The target is ribosome maturation factor RimM.

Target sequence: MTENKNTDELMQVGRTAGAYGVRGWVRVVPMGRQGDLLFESDRWWFLPYPRKPGVSPRLLTVSELKAHGKDFIAKIEEIHTREEAMALKGSLLVDRNDLPQLQEGDYYDEDLVGLSVRNLQDEVLGEVVGVTDNGAQDLLAVRATEGDVFYIPMVEAYIEAIDFDQSSVIVDWSLDWN

Starting binder: QSLLFYYLRMFFEDPEFQKELKKIVKIAGGDEEKAYELLKDLLEKMKEKFGFDPKNKLEELKVLYYFYKYYLKILEKR

The predicted pose of the binder on its target:
């Protein structure tokens, strides 16, 4: 894999968070709450922070991965020293083609980020910024067109459809309800 | 539905696994590195007992992570 990697096929699964120890282990913060996606590919594409136009992602090969506190530590074949691990600051992404095929109707929470949120009256309510929970149910976090983030419970009563072809989530929700 | 989750169910329902896991909780007592070391040994026993052959290193690491999550559940209850 070289400098012409198609970034449209990459999905962010985490980010680096510094070195662990002196032998080049890297601390990894998962994108999702559970970290399960980190275990779906041992080929991680890396993009540095800050992002620069024209910088191609770098392929990293994961040889060890285990929990550490609430996050993870990884051994990456290309990273041998603490200094190299500390310098590795950025996003970790996987090629969608390296992931198991999702069942029809399934999606990753990560794919919802950036989708337009529209109600049944075709009014634009905002843009998805993530998925969270309140301890009892999952919530779609939506940045209002003008205003703060609000939350829609992710249940059939409120989520009418997720239309990736139109880059939108259709909800049974009113601006008055915020 | 996957073959991996079929094996995970078999491991977690096994009386020997349960007994060894409780020992690991007692020995490691929250020591993360020690717990992973002992859980690796337990995984090797389960691989032999049930004939589980991970597809690759990543699948083995995933199983070990699920063992660790179960260990944490038992540790929390203590």
């Amino acid at each position: 894999m070289t400098e012409n990697k198609n970034t449209d096929e990459l999905m962010q699964v985490g980010r680096t968070a510094g070195a662990y120890g002196v032998r080049g282990w890297v601390r990894v913060v998962p994108m999702g709450r559970q970290g399960d996606l980190l275990f779906e590919s041992d080929r991680w594409w890396f993009l540095p922070y800050p992002r620069k136009p024209g910088v191609s992602p770098r392929l990293l090969t994961v040889s060890e991965l285990k929990a550490h506190g609430k996050d993870f530590i990884a051994k990456i074949e290309e990273i041998h020293t603490r200094e190299e691990a500390m310098a590795l600051k950025g996003s970790l992404l996987v090629d969608r083609n390296d992931l198991p095929q999702l069942q029809e109707g399934d999606y990753y929470d990560e794919d919802l980020v950036g989708l337009s949120v529209r109600n049944l009256q075709d009014e634009v309510l905002g843009e998805v910024v993530g998925v969270t929970d309140n301890g009892a149910q999952d919530l779609l976090a939506v940045r209002a067109t003008e205003g703060d983030v609000f939350y829609i419970p992710m249940v059939e009563a409120y989520i009418e459809a997720i239309d990736f072809d139109q880059s939108s989530v259709i909800v049974d929700w009113s601006l008055d309800w915020n | 539905q996957s073959l991996l989750f079929y094996y995970l169910r078999m491991f977690f329902e096994d009386p020997e696994f349960q007994k060894e896991l409780k020992k690991i909780v007692k020995i490691a007592g929250g020591d993360e590195e020690k717990a992973y070391e002992l859980l690796k040994d337990l995984l090797e026993k389960m691989k032999e007992k049930f004939g589980f052959d991970p597809k690759n290193k990543l699948e083995e690491l995933k199983v070990l992570y699920y063992f660790y999550k179960y260990y944490l559940k038992i540790l929390e209850k203590r």

All structures and effects on binding described here are computed predictions, and none was measured in a laboratory.

The first step is Q1M+K62H+L72M. Binder Lys62 lies against target Phe39 and forms a salt bridge with Glu40. Binder Gln1 only grazes target Gln103, and binder Leu72 has no stable contact. Per the model, these edits probably boost affinity, and the variant becomes the incumbent, the design that later edits build on. His62 keeps Phe39 and trades the salt bridge for packing and a hydrogen bond with target Asp36. Neither methionine gains a contact, so His62 is the likeliest contributor, though it is not tested alone.

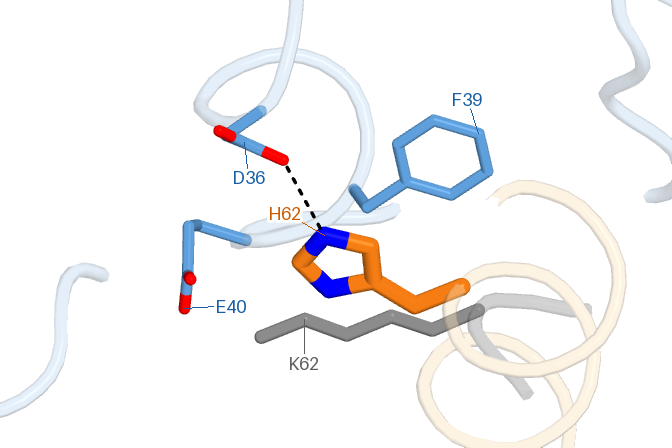
K62H beside target Asp36, Phe39 and Glu40, with the old side chain gray, the new one orange and target residues blue. These views use one predicted model apiece and draw its polar contacts as dashes; the text counts only contacts that most of the models share.

Next comes E32R+Y36F+K57I. Binder Glu32 hydrogen-bonds to target His68 and the Gly69 backbone, Tyr36 to the target's Ala67 backbone, and Lys57 pairs with target Glu64. With these edits, the binder is predicted to bind far worse. The model cannot place it reliably, perhaps because Phe36 lacks the hydroxyl and Ile57 the charge for those polar links.

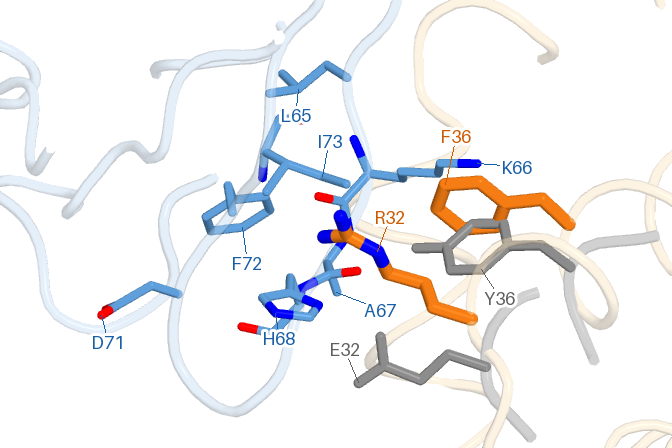
E32R+Y36F overlaid on the earlier pose, near target Lys66, Ala67 and His68.

E32Y+K57R+Y65I changes the same Glu32 and Lys57, along with binder Tyr65, which rests on target Phe39, Ala67 and Phe72 and hydrogen-bonds to the Gln34 backbone. The target is expected to be engaged far worse than by the incumbent. No dependable pose emerges. A short, branched isoleucine probably cannot span the patch that the tyrosine ring covers.

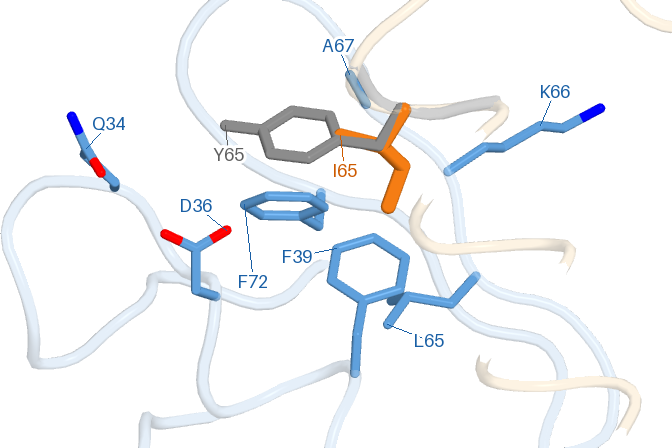
Y65I overlaid on the earlier pose, among target Gln34, Phe39, Ala67 and Phe72.

In E32D+L58V+Y68F, Glu32 changes together with binder Leu58, which covers target Phe39 through Asp42, and Tyr68, which touches target Ala67. Per the model, affinity probably falls steeply. The binding geometry becomes uncertain. Each edit trims a contacting side chain, which suggests that even conservative changes can add up to a loss of reach.

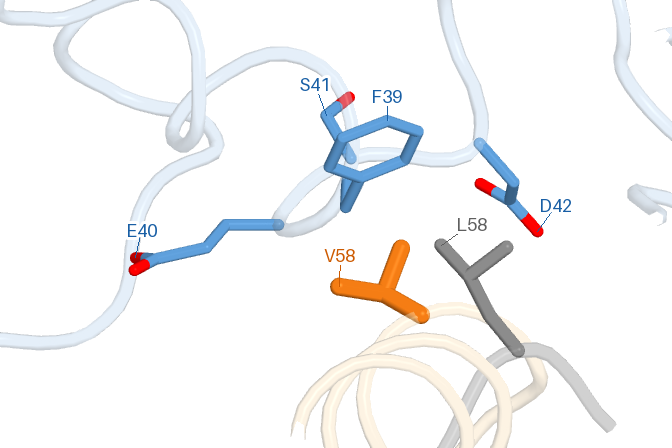
L58V beside target Phe39, Glu40, Ser41 and Asp42.

L58G+L61F+Y68F revisits Leu58 and Tyr68 and adds binder Leu61, which contacts target Phe39 and Glu64. This binder plausibly binds much worse, according to the prediction, and has no trustworthy placement. Glycine removes the packing side chain and tends to loosen helices, while Phe61 may crowd the interface.

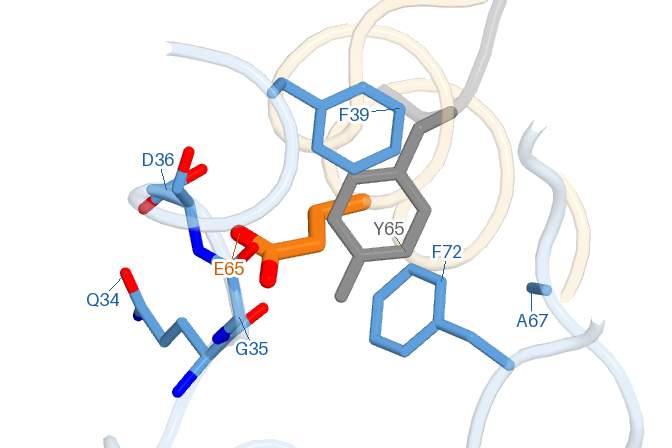
Y65E, an edit of the next step, overlaid on the earlier pose near target Gln34, Asp36, Phe39 and Phe72.

Correction of order: the step that precedes L58G+L61F+Y68F, on the same incumbent, is M1N+K57Y+Y65E. Binder Met1 grazes target Gln103, Lys57 pairs with target Glu64, and Tyr65 covers target Phe39, Ala67 and Phe72. Modelled engagement is far worse than the incumbent's, with no reliable pose. A carboxylate probably suits this hydrophobic patch poorly, and Tyr57 cannot keep the salt bridge.

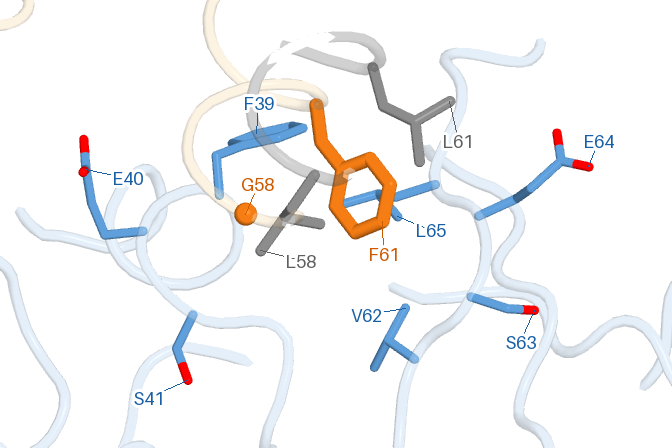
L58G+L61F near target Phe39, Ser41, Glu64 and Leu65.

K26E+L58F+L61S replaces binder Lys26, which has no lasting contact, and the two leucines that share target Phe39. Per the model, it probably raises affinity, and all three edits are carried forward. Phe58 reaches target Val62, Ser63 and Leu65, with a backbone-to-backbone hydrogen bond to Ser63, while Ser61 bonds to the Leu65 backbone. A larger residue at 58 and a smaller one at 61 may together seat the helix against this target strand.

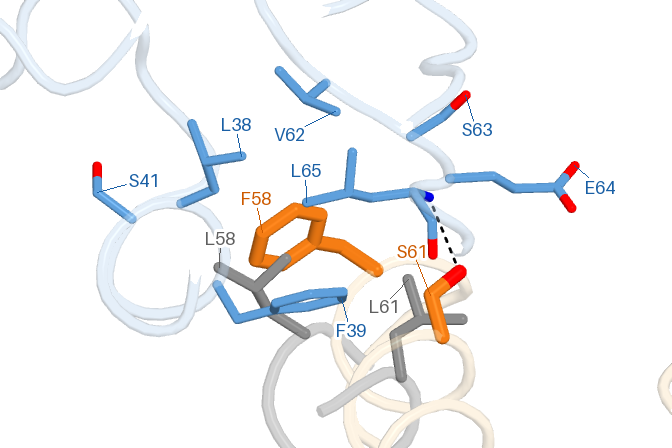
L58F+L61S with target Phe39, Val62, Ser63, Glu64 and Leu65.

The next step is E32Y+E33D+F58M. Binder Glu32 touches target His68 and Gly69, Glu33 hydrogen-bonds to target Tyr20, and Phe58 holds the contacts just described. The binder is predicted to bind better, and it becomes the incumbent. Tyr32 spreads over target Lys66, Ala67, His68 and Ile73 and bonds to the Ala67 backbone. Met58 gives up target Ser63 but reaches Trp44, and Asp33 loses contact. Elsewhere, binder Lys40 pairs with target Glu64, and binder Tyr66 bonds to target Asp36. The broad ring and the flexible methionine may both improve the fit.

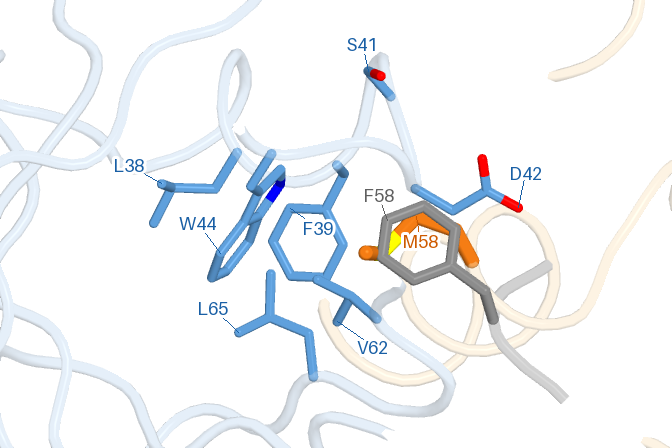
F58M among target Phe39, Trp44, Val62 and Leu65.

Y32E+E59Q+S61N alters that Tyr32, the noncontacting binder Glu59, and Ser61, which touches target Phe39 and Leu65. In the prediction, the target is engaged far worse than by the incumbent. Glu32 recovers its bonds to target His68 and Gly69 but covers less of the strand, and Asn61 loses Leu65. Both losses probably matter.

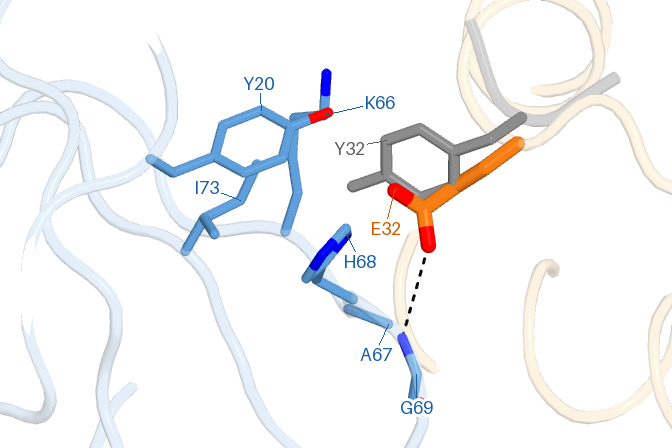
Y32E beside target Lys66, Ala67, His68, Gly69 and Ile73.

S61I+Y66Q+Y68H changes the binder residues that bond to target Leu65, bond to Asp36 and lean on Ala67, respectively. Per the model, affinity probably drops sharply. The pose is unresolved, but isoleucine has no hydroxyl and may be too bulky where serine sits.

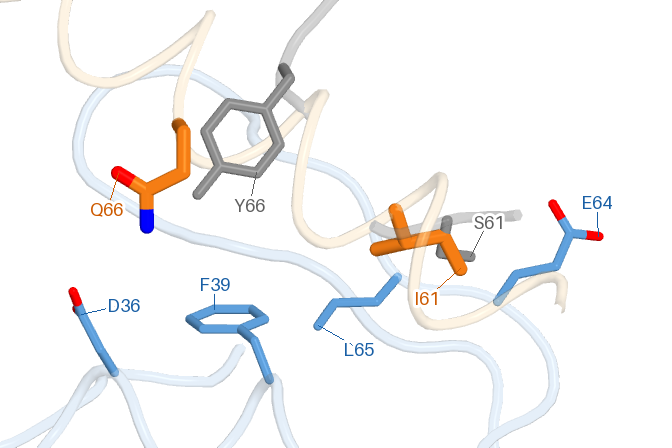
S61I+Y66Q with target Asp36, Phe39, Glu64 and Leu65.

Y32G+M58L+S61N edits Tyr32 and Ser61, both on the target strand, and Met58, which reaches target Trp44. The resulting binder is expected to bind far worse. Gly32 makes no stable contact, and Leu58 misses target Trp44 and Val62. Asn61 keeps the Leu65 bond here, so lost packing is a plausible cause, although asparagine may carry its own cost.

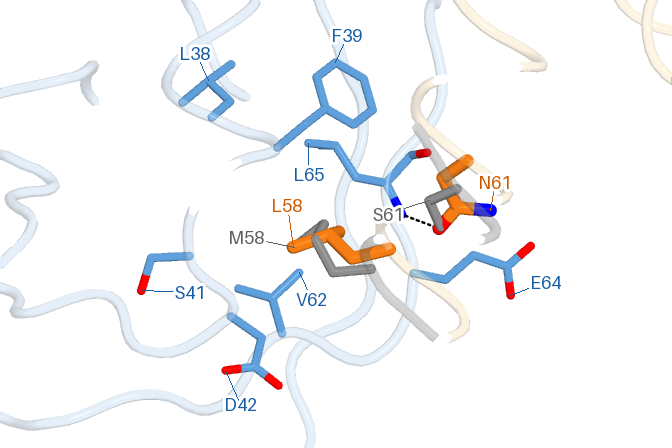
M58L+S61N near target Phe39, Val62, Glu64 and Leu65.

In Y36H+M58L+Y68R, Met58 changes with two binder tyrosines: Tyr36, which touches target Lys66 and bonds to Ala67, and Tyr68, which also meets Ala67. Computed engagement is far poorer than the incumbent's. No pose is convincing, perhaps because the replacements cover the surface around Ala67 less well than the tyrosines.

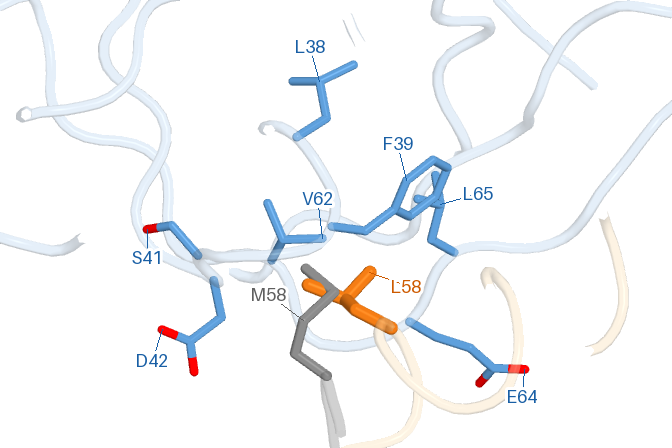
M58L beside target Phe39, Ser41, Asp42, Val62 and Leu65.

Y32K+K57E+S61M replaces Tyr32, Ser61 and binder Lys57, which now rests on target Ser63. Per the model, these edits probably lower affinity greatly, and the binder cannot be placed with confidence. Like charges may repel, with Lys32 near target Lys66 and Glu57 near target Glu64, and Met61 adds bulk.

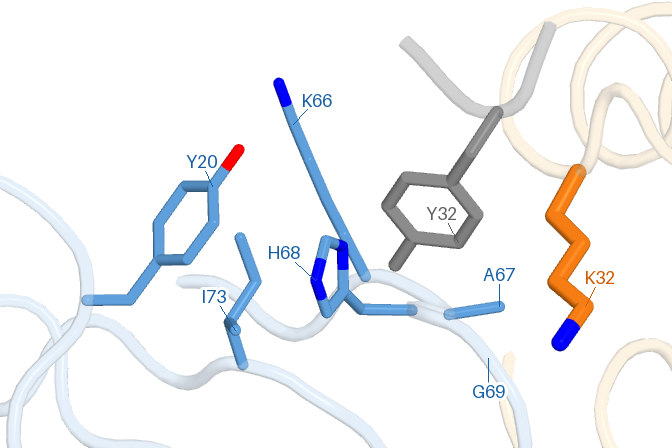
Y32K near target Lys66, Ala67, His68 and Ile73.

Y32G+K40E+L43A involves Tyr32 on the target strand, binder Lys40, paired with target Glu64, and binder Leu43, which has no stable contact. The binder is predicted to bind worse. None of the new residues holds on to the target, so the missing ring and salt bridge probably share the blame.

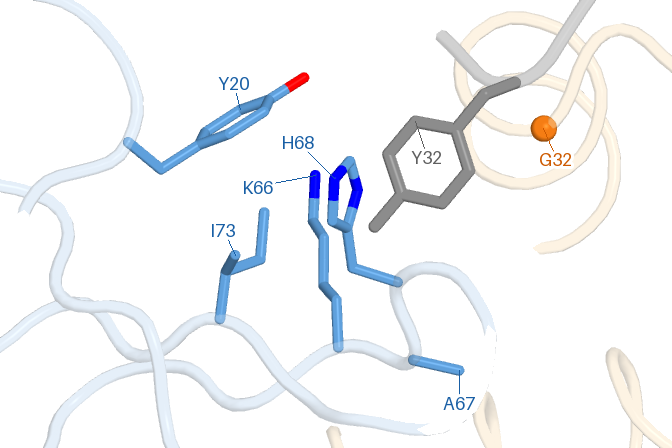
Y32G beside target Lys66, Ala67, His68 and Ile73.

Y36T+Y68F+K69Q changes binder Tyr36 and Tyr68, both at target Ala67, and binder Lys69, which now lacks a steady partner. The target is modelled as engaged far worse than by the incumbent. Phe68 keeps Ala67 and Gln69 brushes it, but Thr36 loses the backbone bond and only skims target Lys66. The unedited Tyr32 also lets go of Lys66 and Ala67, suggesting that Tyr36 helps position its neighbor.

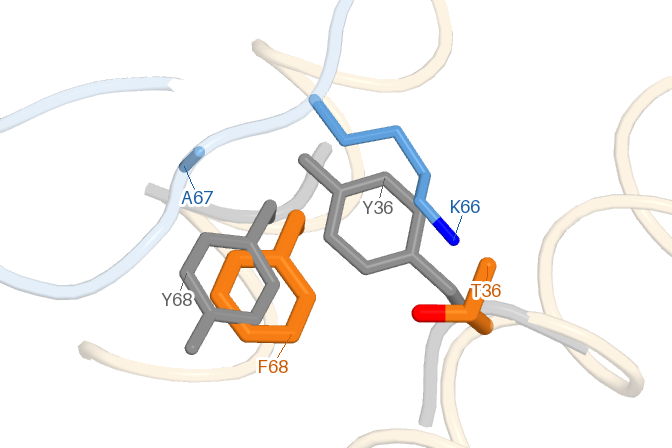
Y36T+Y68F with target Lys66 and Ala67.

Y32M+Y36I+Y66F replaces three binder tyrosines, the first two bonded to the target's Ala67 backbone and the third to its Asp36. Per the model, affinity probably falls a long way. There is no reliable pose to inspect, but none of the new side chains has a hydroxyl, which may explain the result.

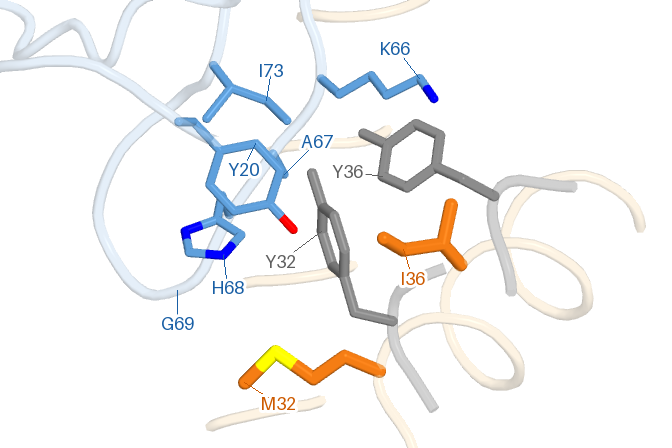
Y32M+Y36I near target Lys66, Ala67, His68 and Ile73.

Y32G+M58L+H62K edits Tyr32 on the target strand, along with Met58 and His62, which share target Phe39. This binder is expected to bind worse. Lys62 restores the salt bridge to target Glu40, but Gly32 loses contact, Leu58 misses target Trp44 and Val62, and binder Tyr66 releases target Asp36. The regained charge pair apparently does not repay those losses.

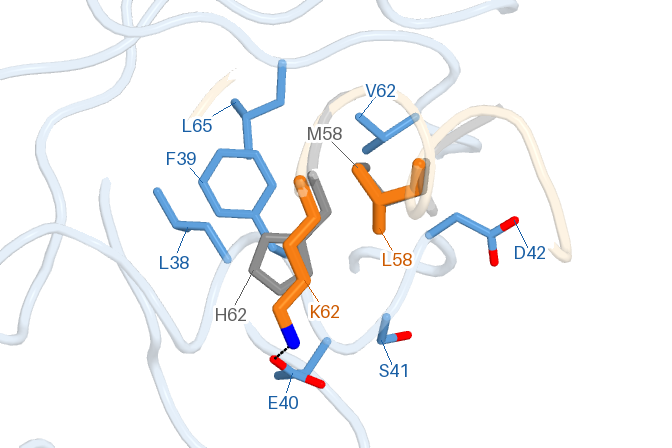
M58L+H62K with target Phe39, Glu40, Val62 and Leu65.

The best design is the incumbent carrying Q1M+K26E+E32Y+E33D+L58M+L61S+K62H+L72M, predicted to bind far better than the start.

Final binder: MSLLFYYLRMFFEDPEFQKELKKIVEIAGGDYDKAYELLKDLLEKMKEKFGFDPKNKMEESHVLYYFYKYYMKILEKR

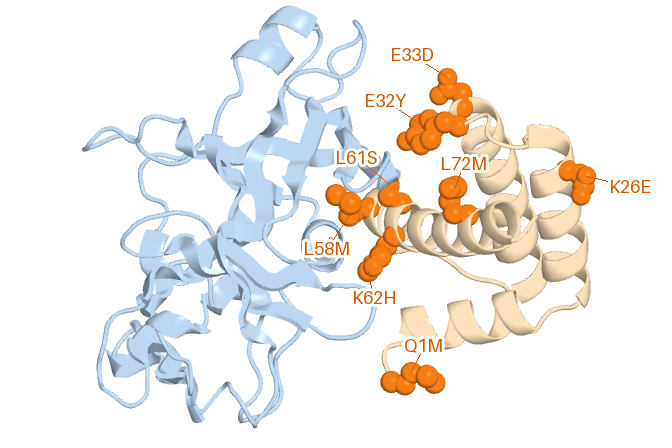
The final complex, with the target pale blue, the binder pale orange and side chains that differ from the start as orange spheres.

The predictions favor a binder that covers target Phe39 and its hydrophobic neighbors while hydrogen-bonding to the strand backbone at Leu65 and Ala67. On the binder's third helix, that means tyrosines at 32 and 36, and a lysine at 40 facing target Glu64. On its fourth, it means a long hydrophobic residue at 58, a small hydrogen-bonding serine at 61, histidine at 62, and tyrosines at 65 and 68 for packing and at 66 for target Asp36. Variants that strip these rings, shorten 58, enlarge Ser61 or put a charge at 65 fare worse in the model. Because the edits always come in groups, each single-position preference remains an inference.